Biochemist: This site poses a mixed problem. It is mostly helical, with exposed aromatic and greasy side chains set among many arginines and a few acids. A binder has to cover the grease without stranding those charges. The target is a nucleotidyltransferase from Bacillota, perhaps only one domain of it.
Target sequence: MSEAKLRQSVASLGRALGRLDEALREPDTNPLAIDGTIQRFEFAIELLWKTLKRVLEHEGIQTRTPREALREAYQAGW
Starting antibody, heavy-chain and light-chain variable domains: VH: EVQLVQSGAEVKKPGESLKISCKGSGYSFADYGISWVRQMPGKGLEWMGFIFLVLDETNYAPSFQGQVTISADKSISTAYLQWSSLKASDTAMYYCARDRFIGFVRALDSWGQGTLVTVSS VL: DIQMTQSPSSLSASVGDRVTITCRASQSIDDYLAWYQQKPGKAPKLLIYAASSLQSGVPSRFSGSGSGTDFTLTISSLQPEDFATYYCQQSFDESLTFGQGTKVEIK

Backbone model:
């Protein structure tokens, strides 16, 4: 994993969080909008764990699950 | 009701270009992904790639990278799959499917009816 | 890419039989596995997601089990409408991959 790819992953996470924030500011009277907001949340969590995995792999730590990735990041002092 | 409706069957010659479409309705189109899946005659399913509409990002299976272009127009809730120059080996059924998370696990939970593409001399 | 291998490639069974299809991943994929049914001339249909969770509207005779590398789809009592090809699919990786399919024929 190159440093450029890692920075791209962090940038994508930032954009995903921005899009989630946009959805959360919308009126919640529409069931389709609520379902869409849940999708943005689940995508943001996916990007978070994958970004953590890439950072940990850059530091030589292999991970395979979201829980394992979060645990390794905690143990590494993040 | 979630629906994905694909454009009609195509009969083409090698070297011709083609763009097929997939229109979503009954859900918030721009918040989901669209995957494209190829099925060659008598064969299994092959994931070609997807577009993640929240970020306008595409990802291709390695064997399809550079072979097709996946795109979308969110204003009309439509995704596209296109070839610049068709080959006879592109003869197949092409499905679009809604690519979503269900409890943090991806699945293709709603499928279009398929577009048959026939490429022959 | 993560390779998904199904067995058997095909099988024949009678109405009422218990049918088991297996899927093996080339590496651990936790529970990031889905099962699809495809009838001739039709689009695939999602049956099972997250290895064992039944999709809405799918009959309860279908069940999924497994985690890691070995997964099973079970049809507890085969019905005539279950004549189809079944595919597993991993979603652990960014690139999705399907198994090669298992054709179920009614005797």
């Amino acid at each position: 994993m190159s440093e450029a790819k890692l920075r791209q992953s962090v940038a994508s996470l930032g954009r995903a969080l921005g899009r989630l924030d946009e959805a959360l500011r919308e009126p919640d009277t529409n069931p389709l909008a609520i379902d869409g907001t849940i999708q943005r949340f689940e995508f943001a969590i996916e990007l978070l764990w994958k970004t953590l995995k890439r950072v940990l792999e850059h530091e030589g730590i292999q991970t395979r699950t979201p829980r394992e990735a979060l645990r390794e990041a905690y143990q590494a002092g993040w | 009701e979630v629906q994905l409706v694909q454009s009609g069957a195509e009969v083409k010659k090698p070297g011709e270009s083609l763009k097929i479409s997939c229109k979503g309705s009954g859900y918030s189109f721009a918040d989901y992904g669209i995957s494209w899946v190829r099925q060659m005659p008598g064969k299994g399913l092959e994931w070609m790639g997807f577009i993640f509409l929240v970020l306008d990002e595409t990802n291709y299976a390695p064997s399809f990278q550079g072979q097709v272009t996946i795109s979308a127009d969110k204003s009309i809730s439509t995704a596209y799959l296109q070839w610049s120059s068709l080959k006879a080996s592109d003869t197949a059924m092409y499905y679009c499917a809604r690519d979503r998370f269900i409890g943090f696990v991806r699945a293709l939970d709603s499928w279009g009816q398929g577009t048959l593409v026939t490429v022959s001399s | 890419d993560i390779q998904m291998t199904q067995s058997p490639s095909s099988l024949s069974a009678s109405v009422g039989d218990r049918v088991t299809i297996t899927c093996r991943a080339s590496q651990s994929i936790d529970d990031y596995l889905a099962w699809y049914q495809q009838k001739p001339g039709k689009a695939p249909k999602l049956l099972i997601y997250a290895a064992s969770s039944l999709q809405s509207g799918v009959p309860s005779r279908f069940s999924g089990s497994g985690s890691g590398t070995d997964f099973t789809l079970t049809i507890s009592s085969l019905q005539p409408e279950d004549f189809a090809t079944y595919y597993c699919q991993q979603s652990f990786d960014e690139s999705l991959t399907f198994g090669q399919g298992t054709k179920v024929e009614i005797k």

Structural biologist: Numbering runs sequentially along each chain. Every structure and every verdict on binding here is computed; nothing has been measured. At the start, heavy-chain CDR-H2 and CDR-H3 flank target Phe43, heavy-chain Asp31 pairs with target Arg40, and the light chain covers the edge near target Arg64 and Thr65.

Biochemist: Take heavy-chain Leu55Ile in CDR-H2 with light-chain Phe92Leu in CDR-L3. Leu55 packs on target Arg15, and Phe92 on target Arg64. Would this pair leave the antibody binding any differently from the start?

Structural biologist: Yes, more strongly, by prediction, so both edits carry forward. Ile55 now reaches target Ser12, Arg15, Ala16 and Phe43, while Leu92 moves to target Trp49. Heavy-chain Glu57 loses its salt bridge to Arg15. The broader nonpolar contact probably helps, but the two edits can't be separated.

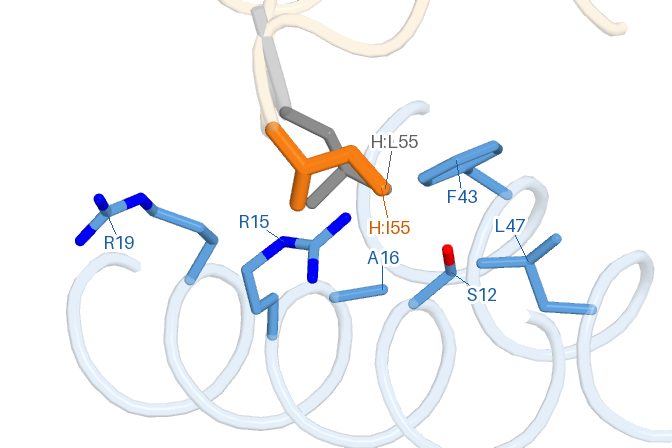
Heavy-chain Leu55Ile, old side chain gray and new one orange, with target residues including Arg15, Ala16 and Phe43 in blue. Only one of the repeated predictions is pictured each time, with dashes for its possible hydrogen bonds; the discussion ignores those that don't recur across predictions.

Biochemist: Now heavy-chain Val54Ile, beside that position, and light-chain Tyr32Arg in CDR-L1. Val54 packs on target Arg19 and Arg40 and makes a backbone hydrogen bond to Arg19; Tyr32 lies on target Pro66. Worth it?

Structural biologist: Probably, yes. A gain in binding is predicted, and this becomes the incumbent. Ile54 keeps those contacts and adds target Phe43, plausibly because it is slightly larger and just as greasy. Arg32 has little contact with Pro66. Again, the credit is shared.

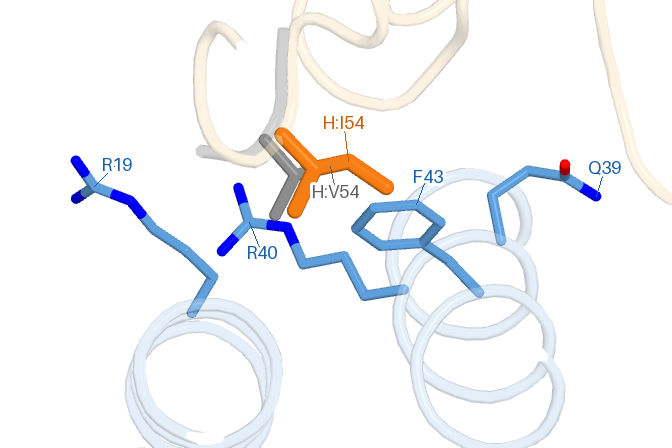
Heavy-chain Val54Ile near target Arg19, Arg40 and Phe43.

Biochemist: A four-edit step: heavy-chain Ile54Ser, Ile55Ala and Phe101Tyr, plus light-chain Asp93Ser. The two isoleucines cover Phe43 and its neighbours, Phe101 in CDR-H3 packs on target Glu42, Phe43 and Glu46, and Asp93 only grazes target Lys50. Up, down or flat?

Structural biologist: Down, by a large predicted margin; the incumbent stays. Ser54 keeps only its backbone hydrogen bond to Arg19, and Ala55 touches just Ala16 and Phe43, with a backbone hydrogen bond to Arg15. Tyr101 and Ser93 keep their predecessors' contacts. The likely cost is lost greasy surface in CDR-H2.

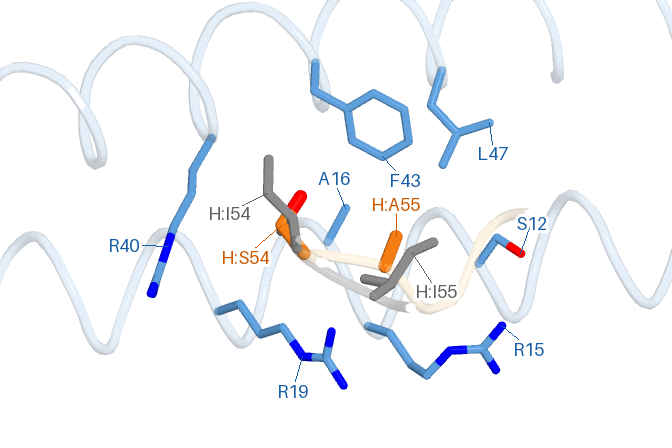
Heavy-chain Ile55Ala and Ile54Ser, with target residues including Arg19, Arg40 and Phe43.

Biochemist: Light-chain Glu94Trp with Asp93Ser, both in CDR-L3. Glu94 holds a salt bridge to target Arg54, and Asp93 is still marginal. Does the pair disrupt association with the target?

Structural biologist: No, predicted association is about the same, and the incumbent stays. Trp94 gives up the salt bridge but packs on target Phe43, Glu46, Leu47 and Lys50. Perhaps the aromatic contact merely repays the lost charge pair.

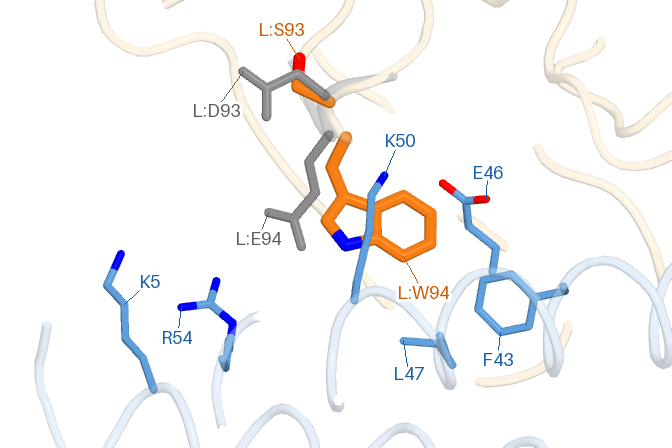
Light-chain Glu94Trp and Asp93Ser, with target residues including Phe43, Leu47, Lys50 and Arg54.

Biochemist: Heavy-chain Gly26Glu in CDR-H1 and light-chain Ser28Thr in CDR-L1. Gly26 sits at the margin by target Leu32, Ser28 by target Thr65. Would binding differ from the incumbent's?

Structural biologist: No, essentially no differently, by prediction, and the incumbent stays. Both new residues remain marginal. Positions with so little contact probably have little to give or lose.

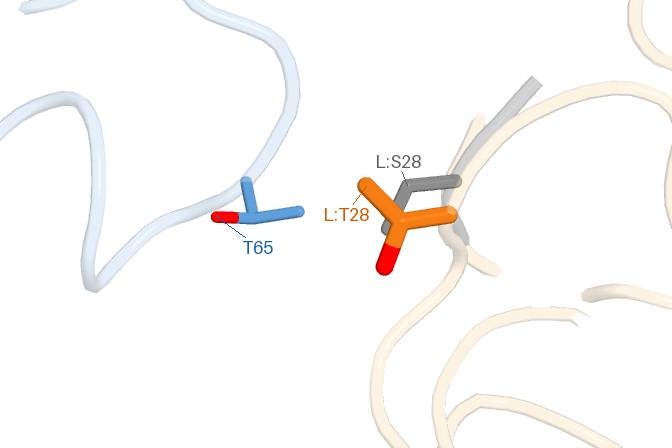
Light-chain Ser28Thr beside target Thr65.

Biochemist: Heavy-chain Ile54Tyr with light-chain Leu92Phe. Ile54 touches Arg19, Arg40 and Phe43; Leu92 touches Trp49 and Thr65, with a backbone hydrogen bond to Lys50. Is that worth trying?

Structural biologist: Probably not; binding is predicted to fall far, and the incumbent stays. Yet Tyr54 keeps its neighbours and adds Ala16, while Phe92 packs on Trp49 and Arg64 and keeps its hydrogen bond. Heavy-chain Ile55 does lose Ser12. The contacts don't really explain the size of the drop, though added bulk may fit poorly.

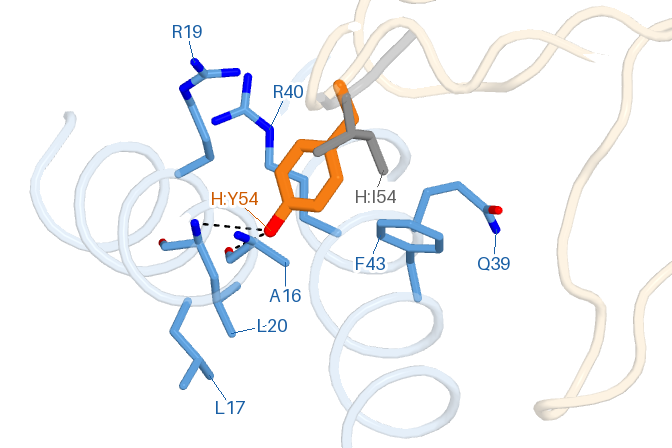
Heavy-chain Ile54Tyr, with target residues including Ala16, Arg19, Arg40 and Phe43.

Biochemist: Heavy-chain Asp31Gly in CDR-H1 and Ile54Val. Asp31 packs on target Gly36 and forms the salt bridge to Arg40. Up, down or flat?

Structural biologist: Down, and far down, by prediction; the incumbent stays. Gly31 is left with only marginal contact, and Val54 loses Phe43. Since the starting design already carries Val54, the missing negative charge at 31 is the likelier culprit, though the pair isn't separated.

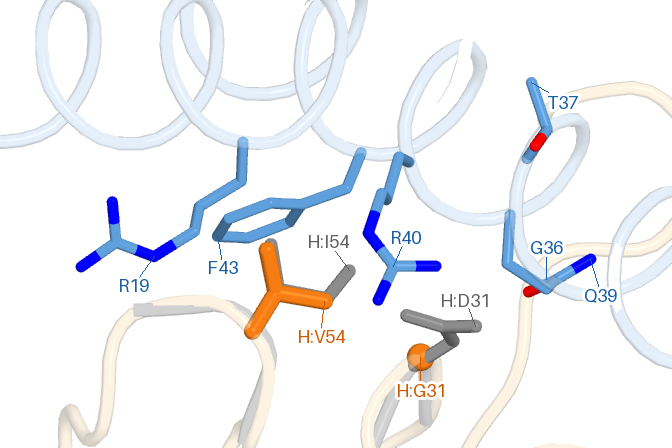
Heavy-chain Ile54Val and Asp31Gly, with target residues including Arg19, Gly36, Arg40 and Phe43.

Biochemist: Heavy-chain Asp31Leu with Gly26Leu, then. That replaces the same acid with a greasy side chain, and Gly26 is still marginal. Does it disrupt association?

Structural biologist: Yes, association is predicted to be badly disrupted, so the incumbent stays. Leu31 still packs on Gly36 but can't pair with Arg40, which probably matters. Leu26 loses steady contact altogether.

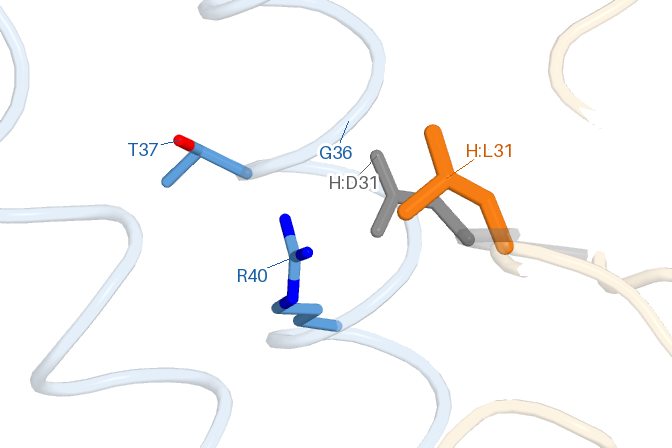
Heavy-chain Asp31Leu, with target Gly36, Thr37 and Arg40.

Biochemist: Heavy-chain Tyr32Arg in CDR-H1 and Phe104Trp in CDR-H3. Tyr32 packs on target Gln39; Phe104 packs on target Phe41, Glu42 and Ile45, with a backbone hydrogen bond to Glu42. Would binding change?

Structural biologist: Yes, to far weaker binding, by prediction, and the incumbent stays. Arg32 even gains a salt bridge to target Asp35 while staying on Gln39. Trp104 keeps the packing but loses the backbone hydrogen bond, which may be part of the cost.

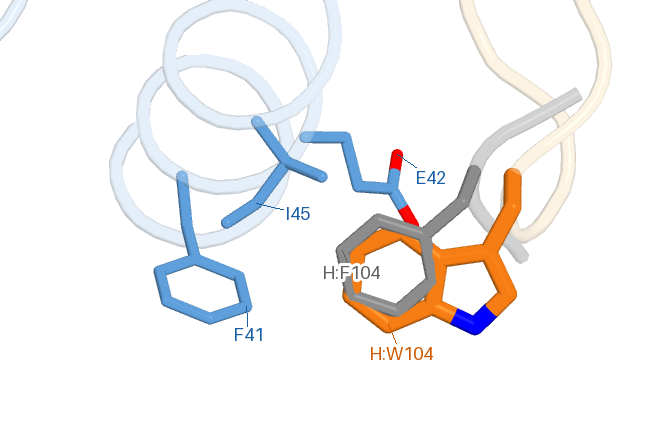
Heavy-chain Phe104Trp, with target Phe41, Glu42 and Ile45.

Biochemist: Four edits at once: heavy-chain Phe52Asn in CDR-H2, Arg100Lys and Gly103Glu in CDR-H3, and light-chain Glu94Trp. Phe52 packs on Phe43, Arg100 is marginal at Gln39, Gly103 makes a backbone hydrogen bond to Glu42, and Glu94 pairs with Arg54. Worth it?

Structural biologist: Probably, yes. A gain in binding is predicted, and all four edits enter the incumbent. Asn52 stays on Phe43, Lys100 stays marginal, and Glu103 loses the hydrogen bond. Trp94 again covers Phe43, Glu46, Leu47 and Lys50. That aromatic packing may contribute, but Trp94 came out flat alongside Asp93Ser, so the gain belongs to the group.

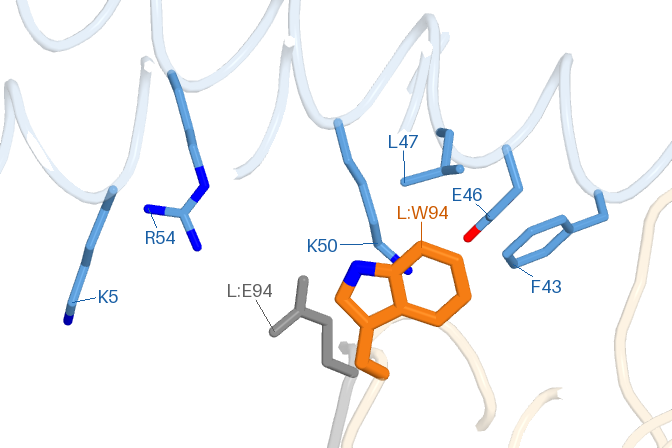
Light-chain Glu94Trp, with target residues including Phe43, Glu46, Leu47 and Lys50.

Biochemist: Heavy-chain Ile55Leu and Ile102Leu, with light-chain Asp93Ser and Trp94Glu. Ile55 and Trp94 both cover Phe43; Ile102 in CDR-H3 and Asp93 are marginal. Up, down or flat?

Structural biologist: Down, by a large predicted margin; the incumbent stays. The whole pose shifts. Glu94 and Ser93 have no steady contact, and Leu55 loses Ser12. Leu102 gains Gln39, Glu42 and Phe43, and heavy-chain Glu103 pairs with Lys50, without rescuing the prediction. Losing the large aromatic at 94 is a plausible cause, but four edits are mixed here.

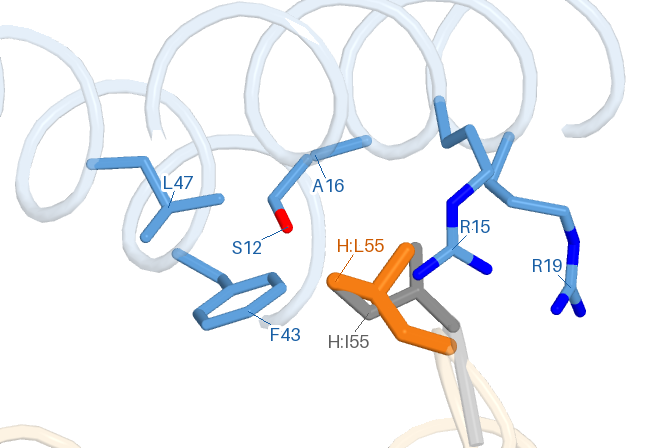
Heavy-chain Ile55Leu, with target residues including Ser12, Arg15, Ala16 and Phe43.

Biochemist: Light-chain Leu92Ala and Asp93Ile. Leu92 packs on Trp49 and makes its backbone hydrogen bond to Lys50. Does this disrupt association?

Structural biologist: Yes, severely, by prediction, and the incumbent stays. Neither Ala92 nor Ile93 keeps a steady contact, and light-chain Arg32 loses its salt bridge to target Glu46. Alanine is probably too small to hold the Trp49 contact.

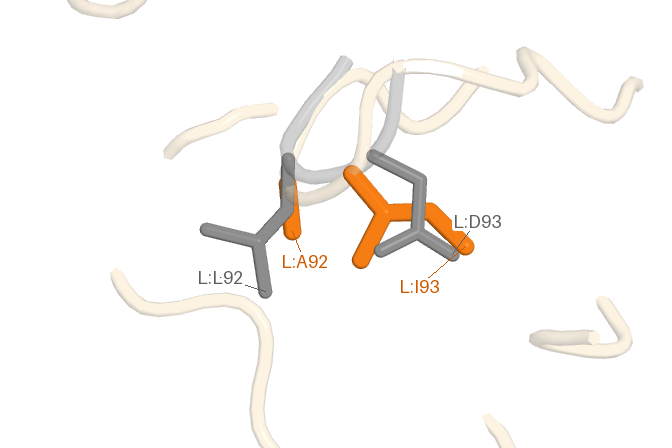
Light-chain Leu92Ala and Asp93Ile, the old binder laid onto the new pose, with no target residue close enough to be drawn.

Biochemist: Heavy-chain Asp31Asn, Ile54Ser, Ile55Ala and Lys100Arg. The first three replace the Arg40 salt bridge and the greasy CDR-H2 pair; Lys100 is marginal at Gln39. Would binding differ?

Structural biologist: Yes, it is predicted to be far weaker, and the incumbent stays. Asn31 keeps Gly36 and hydrogen-bonds to Arg40, but carries no charge. Ser54 keeps only its backbone hydrogen bond, Ala55 only Phe43. Arg100 packs on Gln39, and heavy-chain Asp56 pairs with Arg19. The shrunken nonpolar surface is a likely contributor.

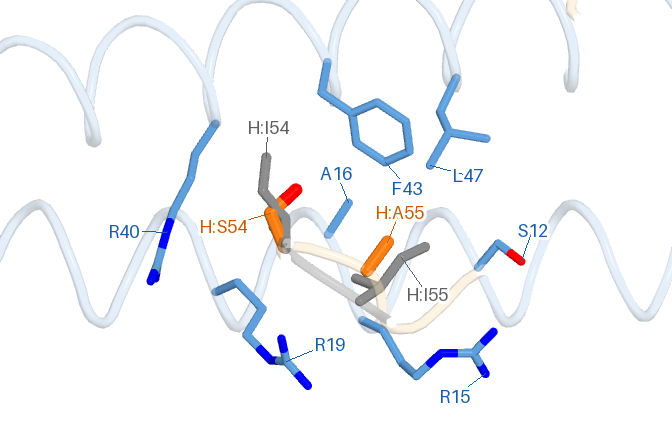
Heavy-chain Ile55Ala and Ile54Ser in the later background, with target residues including Arg15, Arg19 and Phe43.

Biochemist: Heavy-chain Tyr32Ile and Ile55Phe. Tyr32 rests on Gln39, and Ile55 on Ser12, Arg15, Ala16 and Phe43. Worth it?

Structural biologist: Probably not; a large fall in binding is predicted, and the incumbent stays. Ile32 keeps Gln39, Phe55 keeps everything and adds Leu47, and Lys100 pairs with Asp35. Only heavy-chain Glu57's hydrogen bond to Ser12 disappears. These contacts don't account for the fall; Phe55 may simply be too bulky.

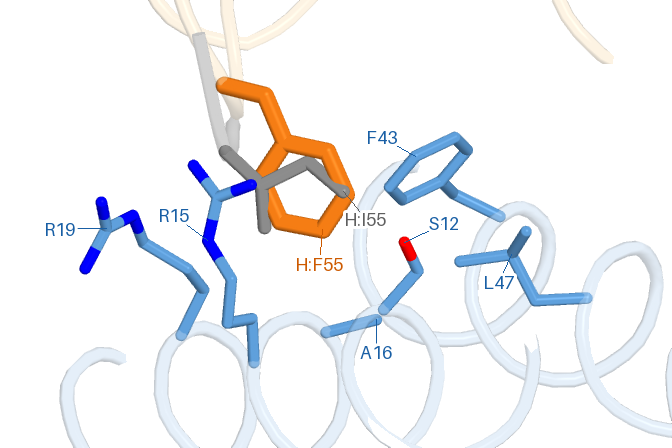
Heavy-chain Ile55Phe, with target residues including Ser12, Ala16, Phe43 and Leu47.

Biochemist: Heavy-chain Tyr32His, Asn52Gly and Phe104Gln, plus light-chain Ser28Asn. Tyr32 is on Gln39, Asn52 on Phe43, Phe104 on Phe41, Glu42 and Ile45, and Ser28 is marginal. Up, down or flat?

Structural biologist: Flat, by prediction, so the incumbent stays. Gly52 loses contact and Gln104 loses Phe41. But His32 hydrogen-bonds to Asp35, Gln104's side chain hydrogen-bonds to the backbone of Glu42, Lys100 pairs with Asp35, and Asn28 packs on Thr65. The new polar contacts may offset the lost packing.

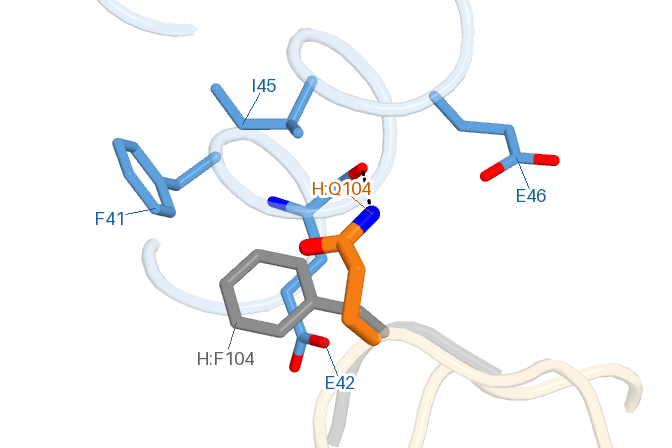
Heavy-chain Phe104Gln, with target Phe41, Glu42, Ile45 and Glu46.

Biochemist: Heavy-chain Ile54Leu and Phe101Asn. Ile54 covers Arg19, Arg40 and Phe43; Phe101 covers Glu42, Phe43 and Glu46, with a backbone hydrogen bond to Gln39. Does that disrupt association?

Structural biologist: Yes, strongly, by prediction, and the incumbent stays. Leu54 and Asn101 both lose Phe43. Asn101 gains side-chain hydrogen bonds to Gln39 and Glu46, but a small polar group is probably a poor substitute for an aromatic one against Phe43.

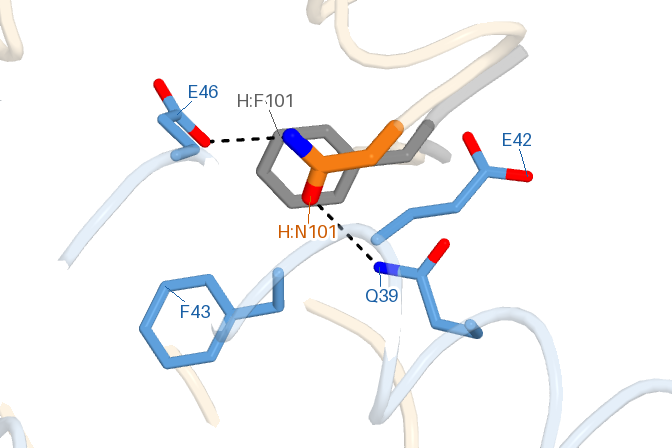
Heavy-chain Phe101Asn, with target Gln39, Glu42, Phe43 and Glu46.

Biochemist: Heavy-chain Tyr27Asn in CDR-H1 and light-chain Asp30Lys in CDR-L1. Tyr27 is marginal at Leu32, and Asp30 packs on Thr65. Would binding differ from the incumbent's?

Structural biologist: Yes, far weaker binding is predicted, and the incumbent stays. Asn27 now packs on Leu32, and Lys30 stays on Thr65, but light-chain Arg32 loses Glu46. Putting a positive charge near target Arg67 is a plausible penalty, though the edits aren't separated.

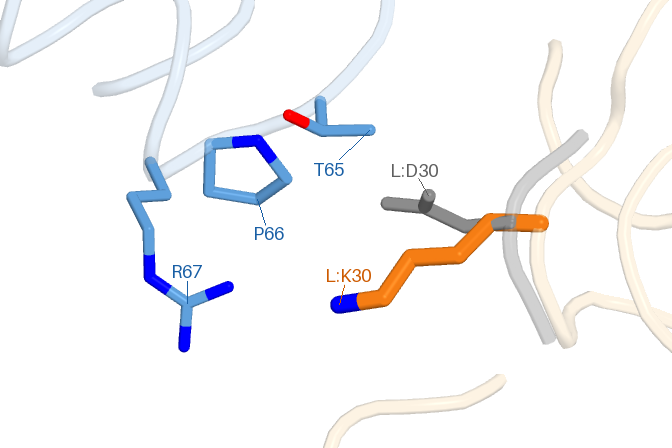
Light-chain Asp30Lys, with target Thr65, Pro66 and Arg67.

Biochemist: Heavy-chain Asp31Thr with light-chain Ser28Gly. Asp31 still holds Gly36 and Arg40; Ser28 is marginal at Thr65. Worth it?

Structural biologist: Probably not; binding is predicted to fall, plainly though less drastically than in many steps, and the incumbent stays. Thr31 keeps Gly36 but loses the salt bridge. Gly28 stays marginal, and other changes at 28 sit in flat steps, so the lost charge at 31 is the likelier cause.

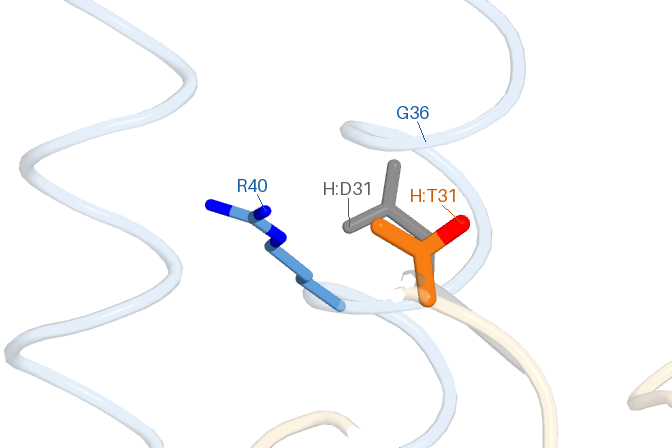
Heavy-chain Asp31Thr, with target Gly36 and Arg40.

Biochemist: Which design stands at the end?

Structural biologist: The one that gained heavy-chain Asn52, Lys100 and Glu103 with light-chain Trp94. Its predicted binding is far stronger than the start's, with moderate confidence in the modelled interface.
Final design, heavy-chain and light-chain variable domains: VH: EVQLVQSGAEVKKPGESLKISCKGSGYSFADYGISWVRQMPGKGLEWMGFINLIIDETNYAPSFQGQVTISADKSISTAYLQWSSLKASDTAMYYCARDKFIEFVRALDSWGQGTLVTVSS VL: DIQMTQSPSSLSASVGDRVTITCRASQSIDDRLAWYQQKPGKAPKLLIYAASSLQSGVPSRFSGSGSGTDFTLTISSLQPEDFATYYCQQSLDWSLTFGQGTKVEIK

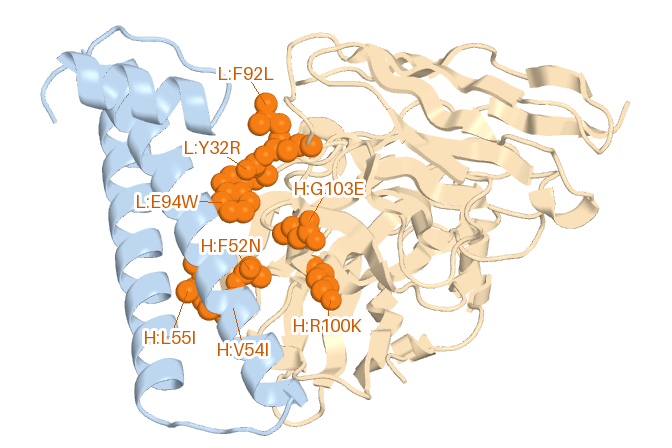
The whole final complex, target pale blue and binder pale orange, with side chains that differ from the start as orange spheres.

Biochemist: So what does this target want from a binder?

Structural biologist: The predictions favor a greasy heart around target Phe43, ringed by matched charges. Heavy-chain 54 and 55 favor isoleucine: steps with smaller, polar, bulkier or leucine replacements there all fall, though always alongside other edits. Heavy-chain 101 favors an aromatic; asparagine appears only in a failing step, and tyrosine is unresolved.

Heavy-chain 31 favors aspartate facing Arg40, since glycine, leucine, asparagine and threonine all appear in weaker designs. Light-chain 92 favors leucine against Trp49, and light-chain 94 seems to suit tryptophan, less certainly. Near target Arg67, an acid at light-chain 30 looks safer than a lysine.

Heavy-chain 52 and light-chain 28 look tolerant, and heavy-chain 104 accepts glutamine in one flat step. Avoid trimming the CDR-H2 isoleucines or dropping the acid at 31, and don't count contacts alone: several designs gain them and are still predicted to bind worse.